Interviewer: What surface does this binder cover on its target, dihydrofolate reductase type A13 from Escherichia coli?

The target sequence is: MNPESVRIYLVAAMGANRVIGNGPDIPWKIPGEQKIFRRLTESKVVVMGRKTFESIGKPLPNRHTVVLSRQAGYSAPGCAVVSTLSHVSPSTAEHGKELYVARGAEVYALALPHANGVFLSEVHQTFEGDAFFPVLNAAEFEVVSSETIQGTITYTHSVYARRNG

The starting minibinder, with 72 residues in three helices, is: SEEELKERIKKVIREALEALEKFLVEGEDEKVTKKKFKKLRKKFKKLYKKSKDKEDARAFRDMFQILYDEVQ

Predicted starting complex, target first:
């Protein structure tokens, strides 16, 4: 009855005030933290917005790419195109059953209502910024693991799962 | 013009993609690739700061960061 659903995950690193970007910069450098993103998303399906995709105009070389666009009839050669993340077509399942959102405040916000989980690094400092990770509603998400990593910049990496109901 | 600036930013991003492809497909040395990315990041930042259309600029930053992370 219910076809196998594509699962959606967000992957992010943010400051204590939820900043994910400041102009051309990510405000912090955390040795080793970027390996979490790479490990989770390598050879997986990554979602990006239309304008982000159009900056290169072709799929990424080591990822399957899904482009989110509200434009009717939008085509991205070599990539699947979806108009919403509330329902992702079965054709996306041919490249994997998991979609990852790894960049973009707008795409995070659009994906969060449909997300099955969140992989989130929180840096223990506040930063100035122009892009923010959306607030996770504790009624919708529960922490399933959490680890604080001490270093030059201390951060906590947490895995959230969507609550049943 | 703002459109000319956006095309210059996209050119930098496409150069980053080419550098990544040489690294992943052609086996170019990791240190050489990281050096190329450092230069491209400086150029990207300079052009980004001139852009007045920050919505588009942030979308371009998102792509540059995806490519940058692949090399790290």
């Amino acid at each position: 009855m219910n076809p196998e659903s594509v699962r959606i995950y967000l992957v992010a690193a943010m400051g204590a005030n939820r900043v994910i970007g400041n102009g051309p910069d990510i405000p912090w450098k955390i040795p080793g933290e970027q390996k979490i993103f790479r490990r989770l998303t390598e050879s997986k399906v990554v979602v990006m917005g239309r304008k982000t995709f159009e900056s290169i105009g072709k799929p990424l070389p080591n990822r399957h790419t899904v482009v989110l666009s509200r434009q009717a009839g939008y085509s991205a050669p070599g990539c699947a195109v979806v108009s919403t993340l509330s329902h992702v077509s079965p054709s996306t399942a041919e490249h994997g059953k998991e979609l990852y959102v790894a960049r973009g405040a707008e795409v995070y916000a659009l994906a969060l209502p449909h997300a099955n989980g969140v992989f989130l690094s929180e840096v223990h400092q506040t930063f100035e910024g122009d892009a923010f990770f959306p607030v996770l509603n504790a009624a919708e998400f529960e922490v399933v693991s959490s680890e604080t990593i001490q270093g030059t910049i201390t951060y906590t990496h947490s895995v959230y799962a969507r609550r049943n109901g | 013009s703002e459109e000319e600036l956006k095309e210059r930013i996209k050119k930098v991003i496409r150069e980053a993609l080419e550098a990544l492809e040489k690294f992943l497909v052609e086996g170019e040395d990791e240190k050489v690739t990281k050096k190329k990315f450092k230069k491209l990041r400086k150029k990207f930042k300079k052009l980004y700061k001139k852009s007045k259309d920050k919505e588009d600029a942030r979308a371009f930053r998102d792509m540059f960061q995806i490519l940058y992370d692949e090399v790290q």

Designer: It covers loops and helices that form a nonpolar patch bordered by charged side chains, many of them basic. All the structures and binding effects here are computed predictions, not measurements.

Interviewer: Binder Leu24, in the first helix, rests against target Pro61. Which way, if any, does glutamate in its place move binding?

Designer: Slightly upward, in the prediction, so this becomes the working design. Glu24 forms a salt bridge with target Arg38 and a hydrogen bond with Asn62. An acid probably suits this polar border.

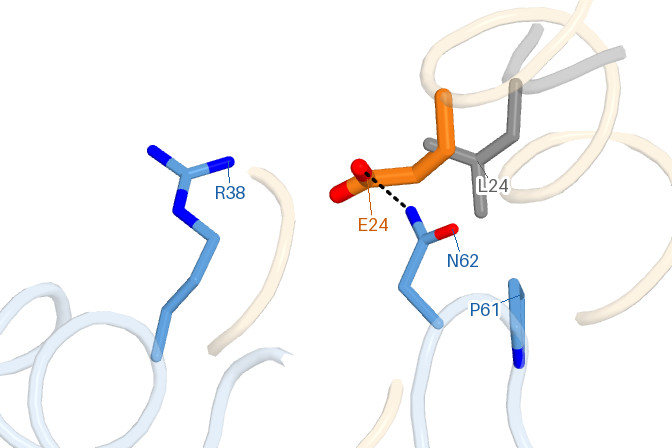
Glutamate in place of binder Leu24, with the old side chain gray, the new one orange, and target Arg38, Pro61 and Asn62 blue. Here and below, any dashes link polar atoms that lie close in one sampled model; the discussion ignores those that don't recur across predictions.

Interviewer: Binder Asp56, in the third helix, makes a salt bridge with target Lys51. Would methionine there give a stronger or weaker binder?

Designer: Slightly weaker, as modelled, so aspartate stays. Methionine finds no lasting partner, and losing the charge pair is the likely cost.

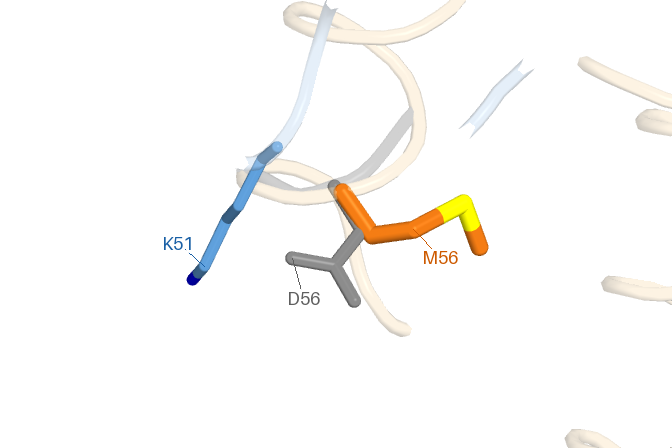
Methionine in place of binder Asp56, beside target Lys51.

Interviewer: Take tyrosine in place of binder Lys10, Glu21, Glu24 and Gln72. Lys10 touches target Ser55, the glutamates pair with Lys58 and Arg38, and Gln72 meets Gln34. Does that hurt?

Designer: Yes, predicted binding falls sharply, and the variant is dropped. The tyrosines reach the target, Tyr72 only faintly, but both salt bridges vanish. That may explain the fall, though no single edit can be blamed.

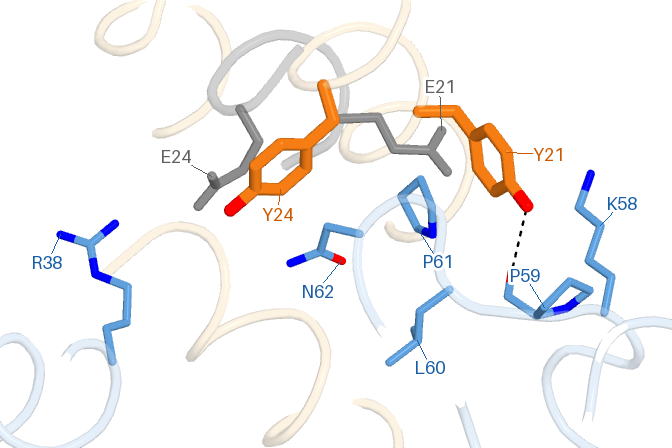
Tyrosines in place of binder Glu21 and Glu24, near target Arg38, Lys58, Pro59, Pro61 and Asn62.

Interviewer: I only have budget for improvements. Binder Arg41, in the second helix, grazes target Asp25 and Ile26. Does valine there qualify?

Designer: It doesn't; predicted binding goes down, so arginine stays. Valine makes no stable contact. Even a loosely placed positive charge may help near target Asp25.

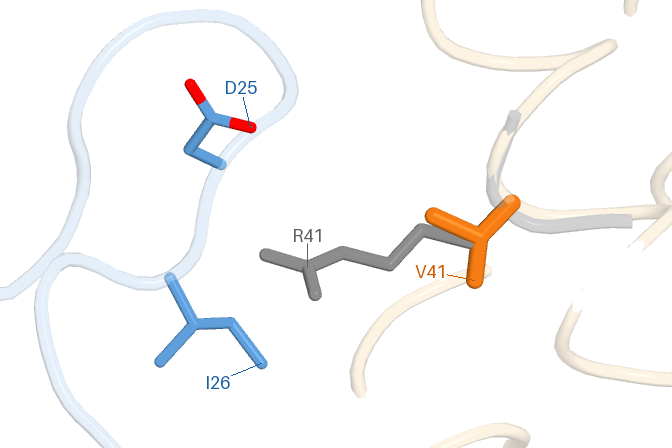
Valine in place of binder Arg41, near target Asp25 and Ile26.

Interviewer: Binder Glu70, in the third helix, touches target Arg38 and pairs with Arg63. Which binds more tightly, a variant with aspartate there or the working design?

Designer: Neither; they are predicted to be equivalent, and glutamate stays. The shorter acid retains the salt bridge and a backbone hydrogen bond with target Arg38, which apparently suffices.

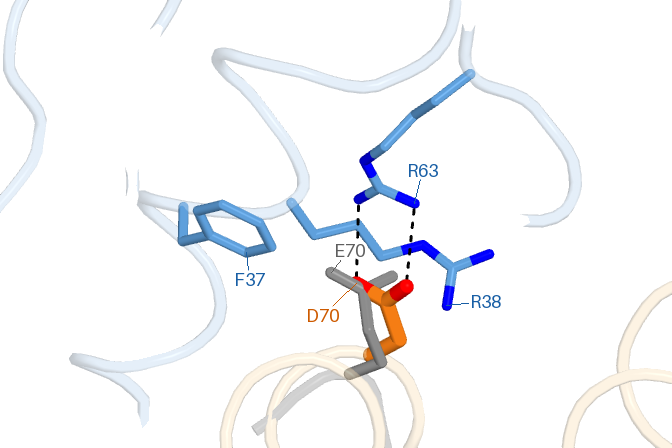
Aspartate in place of binder Glu70, near target Phe37, Arg38 and Arg63.

Interviewer: Binder Ser51 is a loop residue with no regular target partner, while Gln65, in the third helix, lies against target Ile26 and Arg103. Where does binding go with isoleucine in place of Ser51 and phenylalanine in place of Gln65?

Designer: Downward, by prediction, so the variant is set aside. Phe65 adds target Pro24 and Asp25 to the old contacts, Ile51 finds none, and packing elsewhere against target Lys51 and Ser55 thins. Either edit could be responsible.

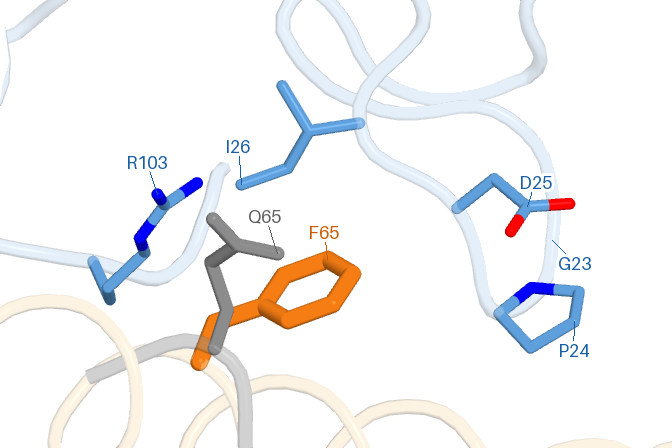
Phenylalanine in place of binder Gln65, near target Pro24, Asp25, Ile26 and Arg103.

Interviewer: Binder Met63, in the third helix, contacts target Met48, Thr52 and Ile56, and Glu70 still pairs with target Arg63. With alanine in place of Met63 and leucine in place of Glu70, is the binder stronger or weaker?

Designer: Stronger, as computed, and both edits enter the working design. Ala63 touches target Ile56, while Leu70 nestles against Phe37, Arg38, Leu60 and Arg63. Less bulk at 63 may let the helix settle, but the two effects aren't separated.

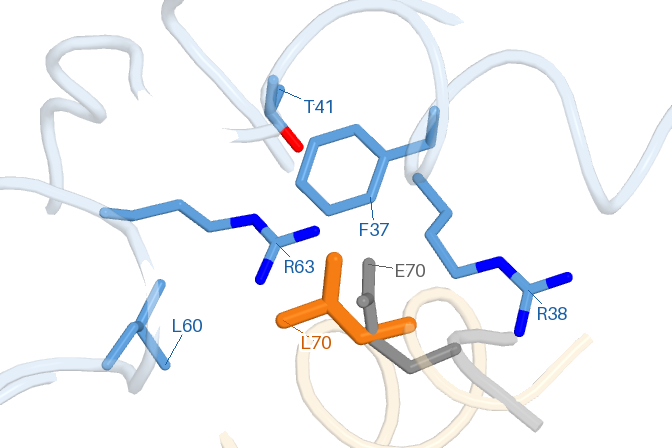
Leucine in place of binder Glu70, among target Phe37, Arg38, Leu60 and Arg63.

Interviewer: Consider tyrosine in place of binder Glu30, histidine for Arg61, isoleucine for Leu67 and glutamate for Gln72. Arg61 bonds to target Asp130 and the Gly23 backbone; the others respectively brush Arg38 and contact Ile56 and Gln34. Does this hurt?

Designer: No, predicted binding is essentially unchanged, and none is kept. His61 lies against target Ile26 and Pro27, Ile67 retains Ile56, Glu72 meets Lys35, and Tyr30 has no firm partner. Gains and losses may cancel.

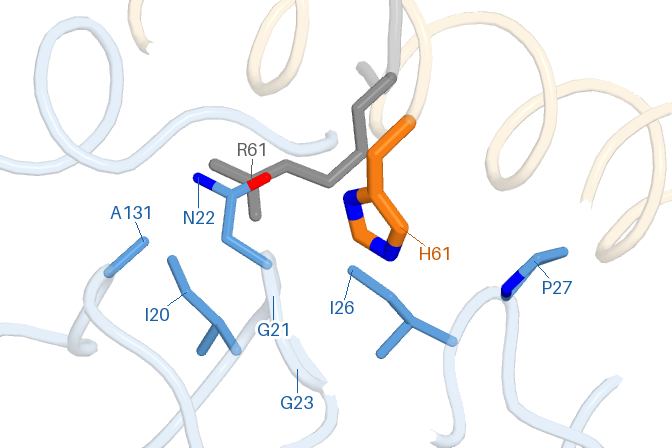
Histidine in place of binder Arg61, near target Gly23, Ile26 and Pro27.

Interviewer: Binder Ala63 touches target Ile56, and Val71 just reaches target Arg38. Does glutamine in place of Ala63, with isoleucine in place of Val71, merit my budget?

Designer: It doesn't; modelled binding drops, and both are discarded. Ile71 remains marginal, while Gln63 contacts target Thr52, Ser55 and Ile56. Those added contacts don't explain the loss, although it fits a preference for something small at 63.

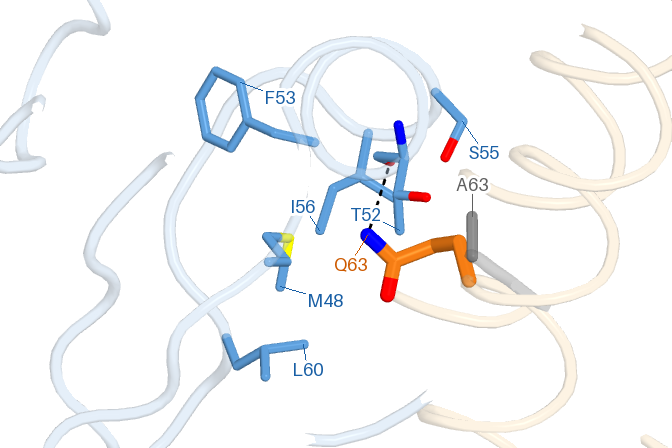
Glutamine in place of binder Ala63, near target Thr52, Ser55 and Ile56.

Interviewer: Binder Val25 skims target Pro61 and Asn62, and binder Arg58 has no consistent contact. Compare the working design with glutamate in place of Val25 plus leucine in place of Arg58. Which is tighter?

Designer: Neither, according to the predictions, so the working design stands. Glu25 rests on target Pro61 and Leu58 stays clear, suggesting that both are peripheral.

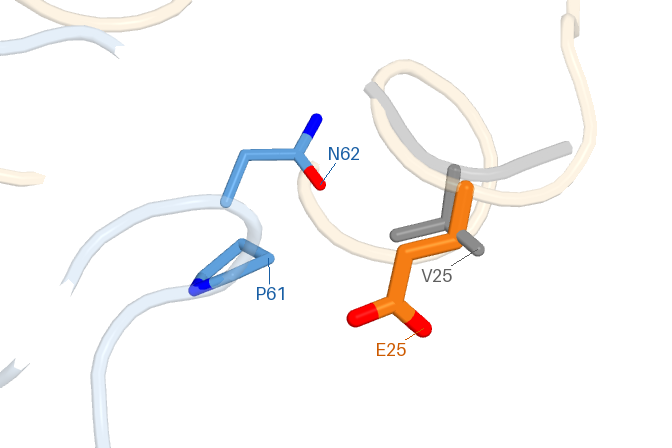
Glutamate in place of binder Val25, beside target Pro61 and Asn62.

Interviewer: Binder Glu7, in the first helix, lacks a target partner, while Leu70 sits among target Phe37, Arg38, Leu60 and Arg63. Which way does binding move with arginine in place of Glu7 and alanine in place of Leu70?

Designer: Predicted binding stays put, and neither is adopted. Arg7 finds no partner and Ala70 hardly reaches the target. Leucine's packing therefore seems dispensable, hinting that Ala63 mattered in the earlier gain.

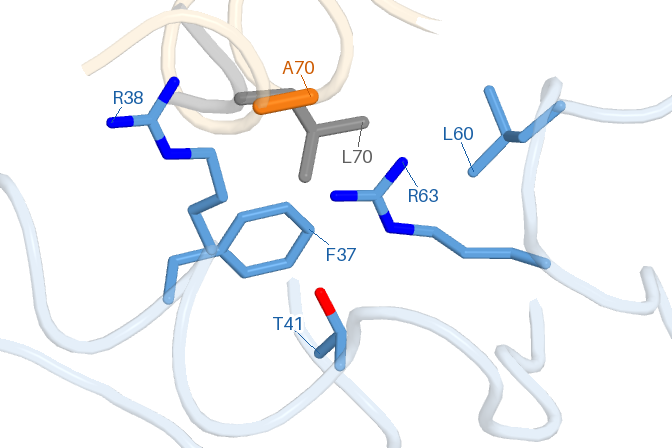
Alanine in place of binder Leu70, near target Phe37, Arg38, Leu60 and Arg63.

Interviewer: Now combine glutamate in place of binder Val25, leucines for Ser51 and Arg58, and phenylalanine for Gln65. Of those, only Gln65 has firm contacts, with target Ile26 and Arg103. Stronger or weaker?

Designer: Slightly stronger in the prediction, and all four carry forward. Phe65 lies against target Asp25, Ile26 and Arg103, Glu25 meets Pro61, Leu58 brushes Asp130, and Leu51 stays clear. The ring may help, but it also appears in a losing variant, so any benefit seems to depend on context.

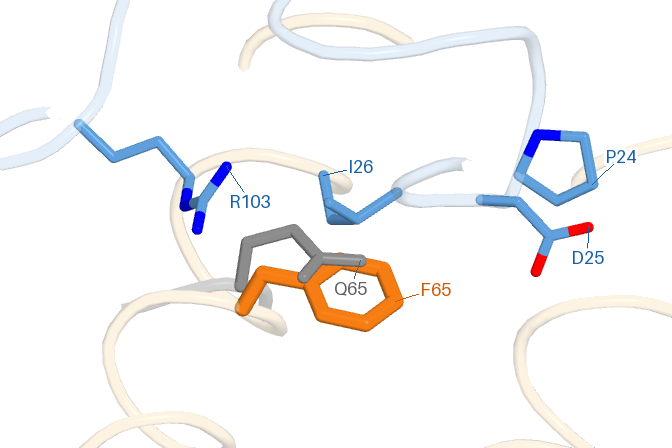
Phenylalanine in place of binder Gln65, beside target Pro24, Asp25, Ile26 and Arg103.

Interviewer: Binder Lys10 grazes target Ser55, and binder Phe60 presses against it. Does leucine in place of Lys10, with glutamine in place of Phe60, do harm?

Designer: No, expected binding is about the same, and the working design stands. Leu10 now rests on target Ser55 while Gln60 scarcely reaches it, perhaps an even trade.

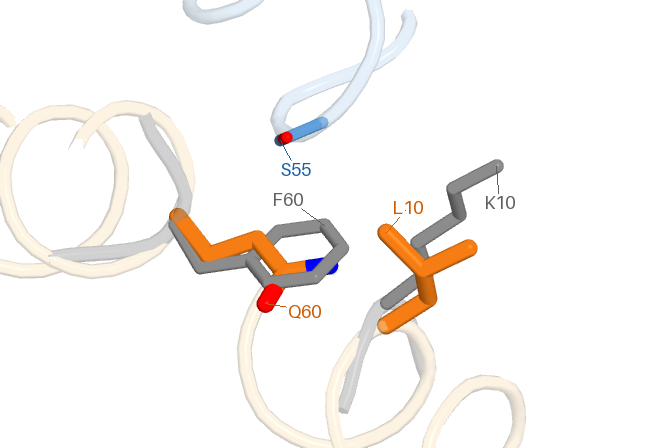
Leucine in place of binder Lys10 and glutamine in place of Phe60, around target Ser55.

Interviewer: Take isoleucines in place of binder Arg14 and Leu20, tyrosine for Lys49 and tryptophan for Asp69. On the target, Arg14 bonds to the Glu54 backbone, Leu20 touches Pro61, Lys49 touches Pro24, and Asp69 meets Phe37 and pairs with Arg103. Does this qualify?

Designer: It doesn't; predicted binding drops steeply, and none is kept. Ile20 and Tyr49 retain their partners, but Ile14 loses contact. Trp69 lies against target Ile26, Phe37 and Arg103 without the salt bridge. The lost polar bonds are plausible causes, though neither is isolated.

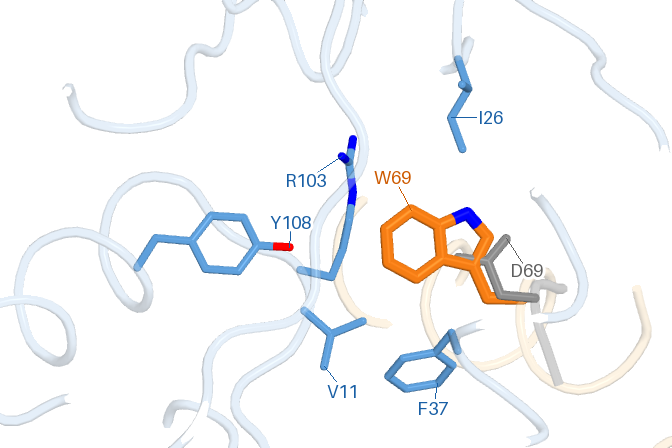
Tryptophan in place of binder Asp69, near target Ile26, Phe37 and Arg103.

Interviewer: Which design is best overall?

Designer: The one carrying Glu24, Glu25, Leu51, Leu58, Ala63, Phe65 and Leu70. It is predicted to bind far better than the start, with a confidently modelled interface.

Its sequence is: SEEELKERIKKVIREALEALEKFEEEGEDEKVTKKKFKKLRKKFKKLYKKLKDKEDALAFRDAFFILYDLVQ

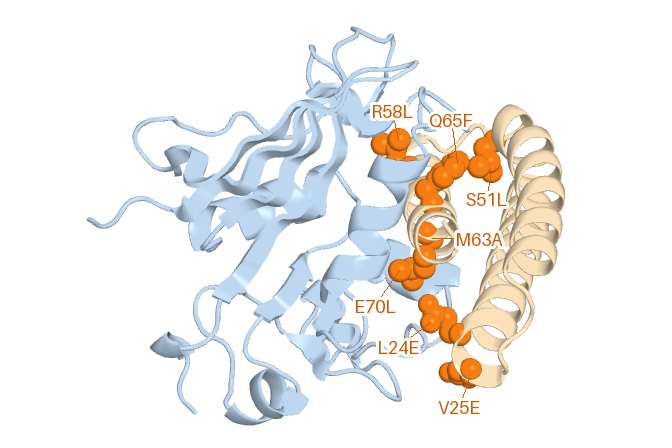
The whole final complex, with the target pale blue, the binder pale orange and side chains that differ from the start as orange spheres.

Interviewer: What does this target want from a binder?

Designer: The predictions favor a nonpolar centre with complementary charges around it. Binder Ile13, Leu17, Ala63 and Leu67 gather around target Ile56, Ile66 meets target Phe37 and Leu60, and Phe44 and Tyr48 cover target Pro24. Position 63 seems best small, 70 accepts leucine or alanine, and phenylalanine at 65 suits some contexts.

At the border, they favor binder acids at 21, 24, 56 and 69, facing target Lys58, Arg38 or Arg63, Lys51 and Arg103, plus arginine at 41 near target Asp25. Single edits support 24, 41 and 56; the evidence for 21 and 69 comes from grouped edits. They argue against trading these charges for nonpolar or aromatic side chains, even ones that still touch the target.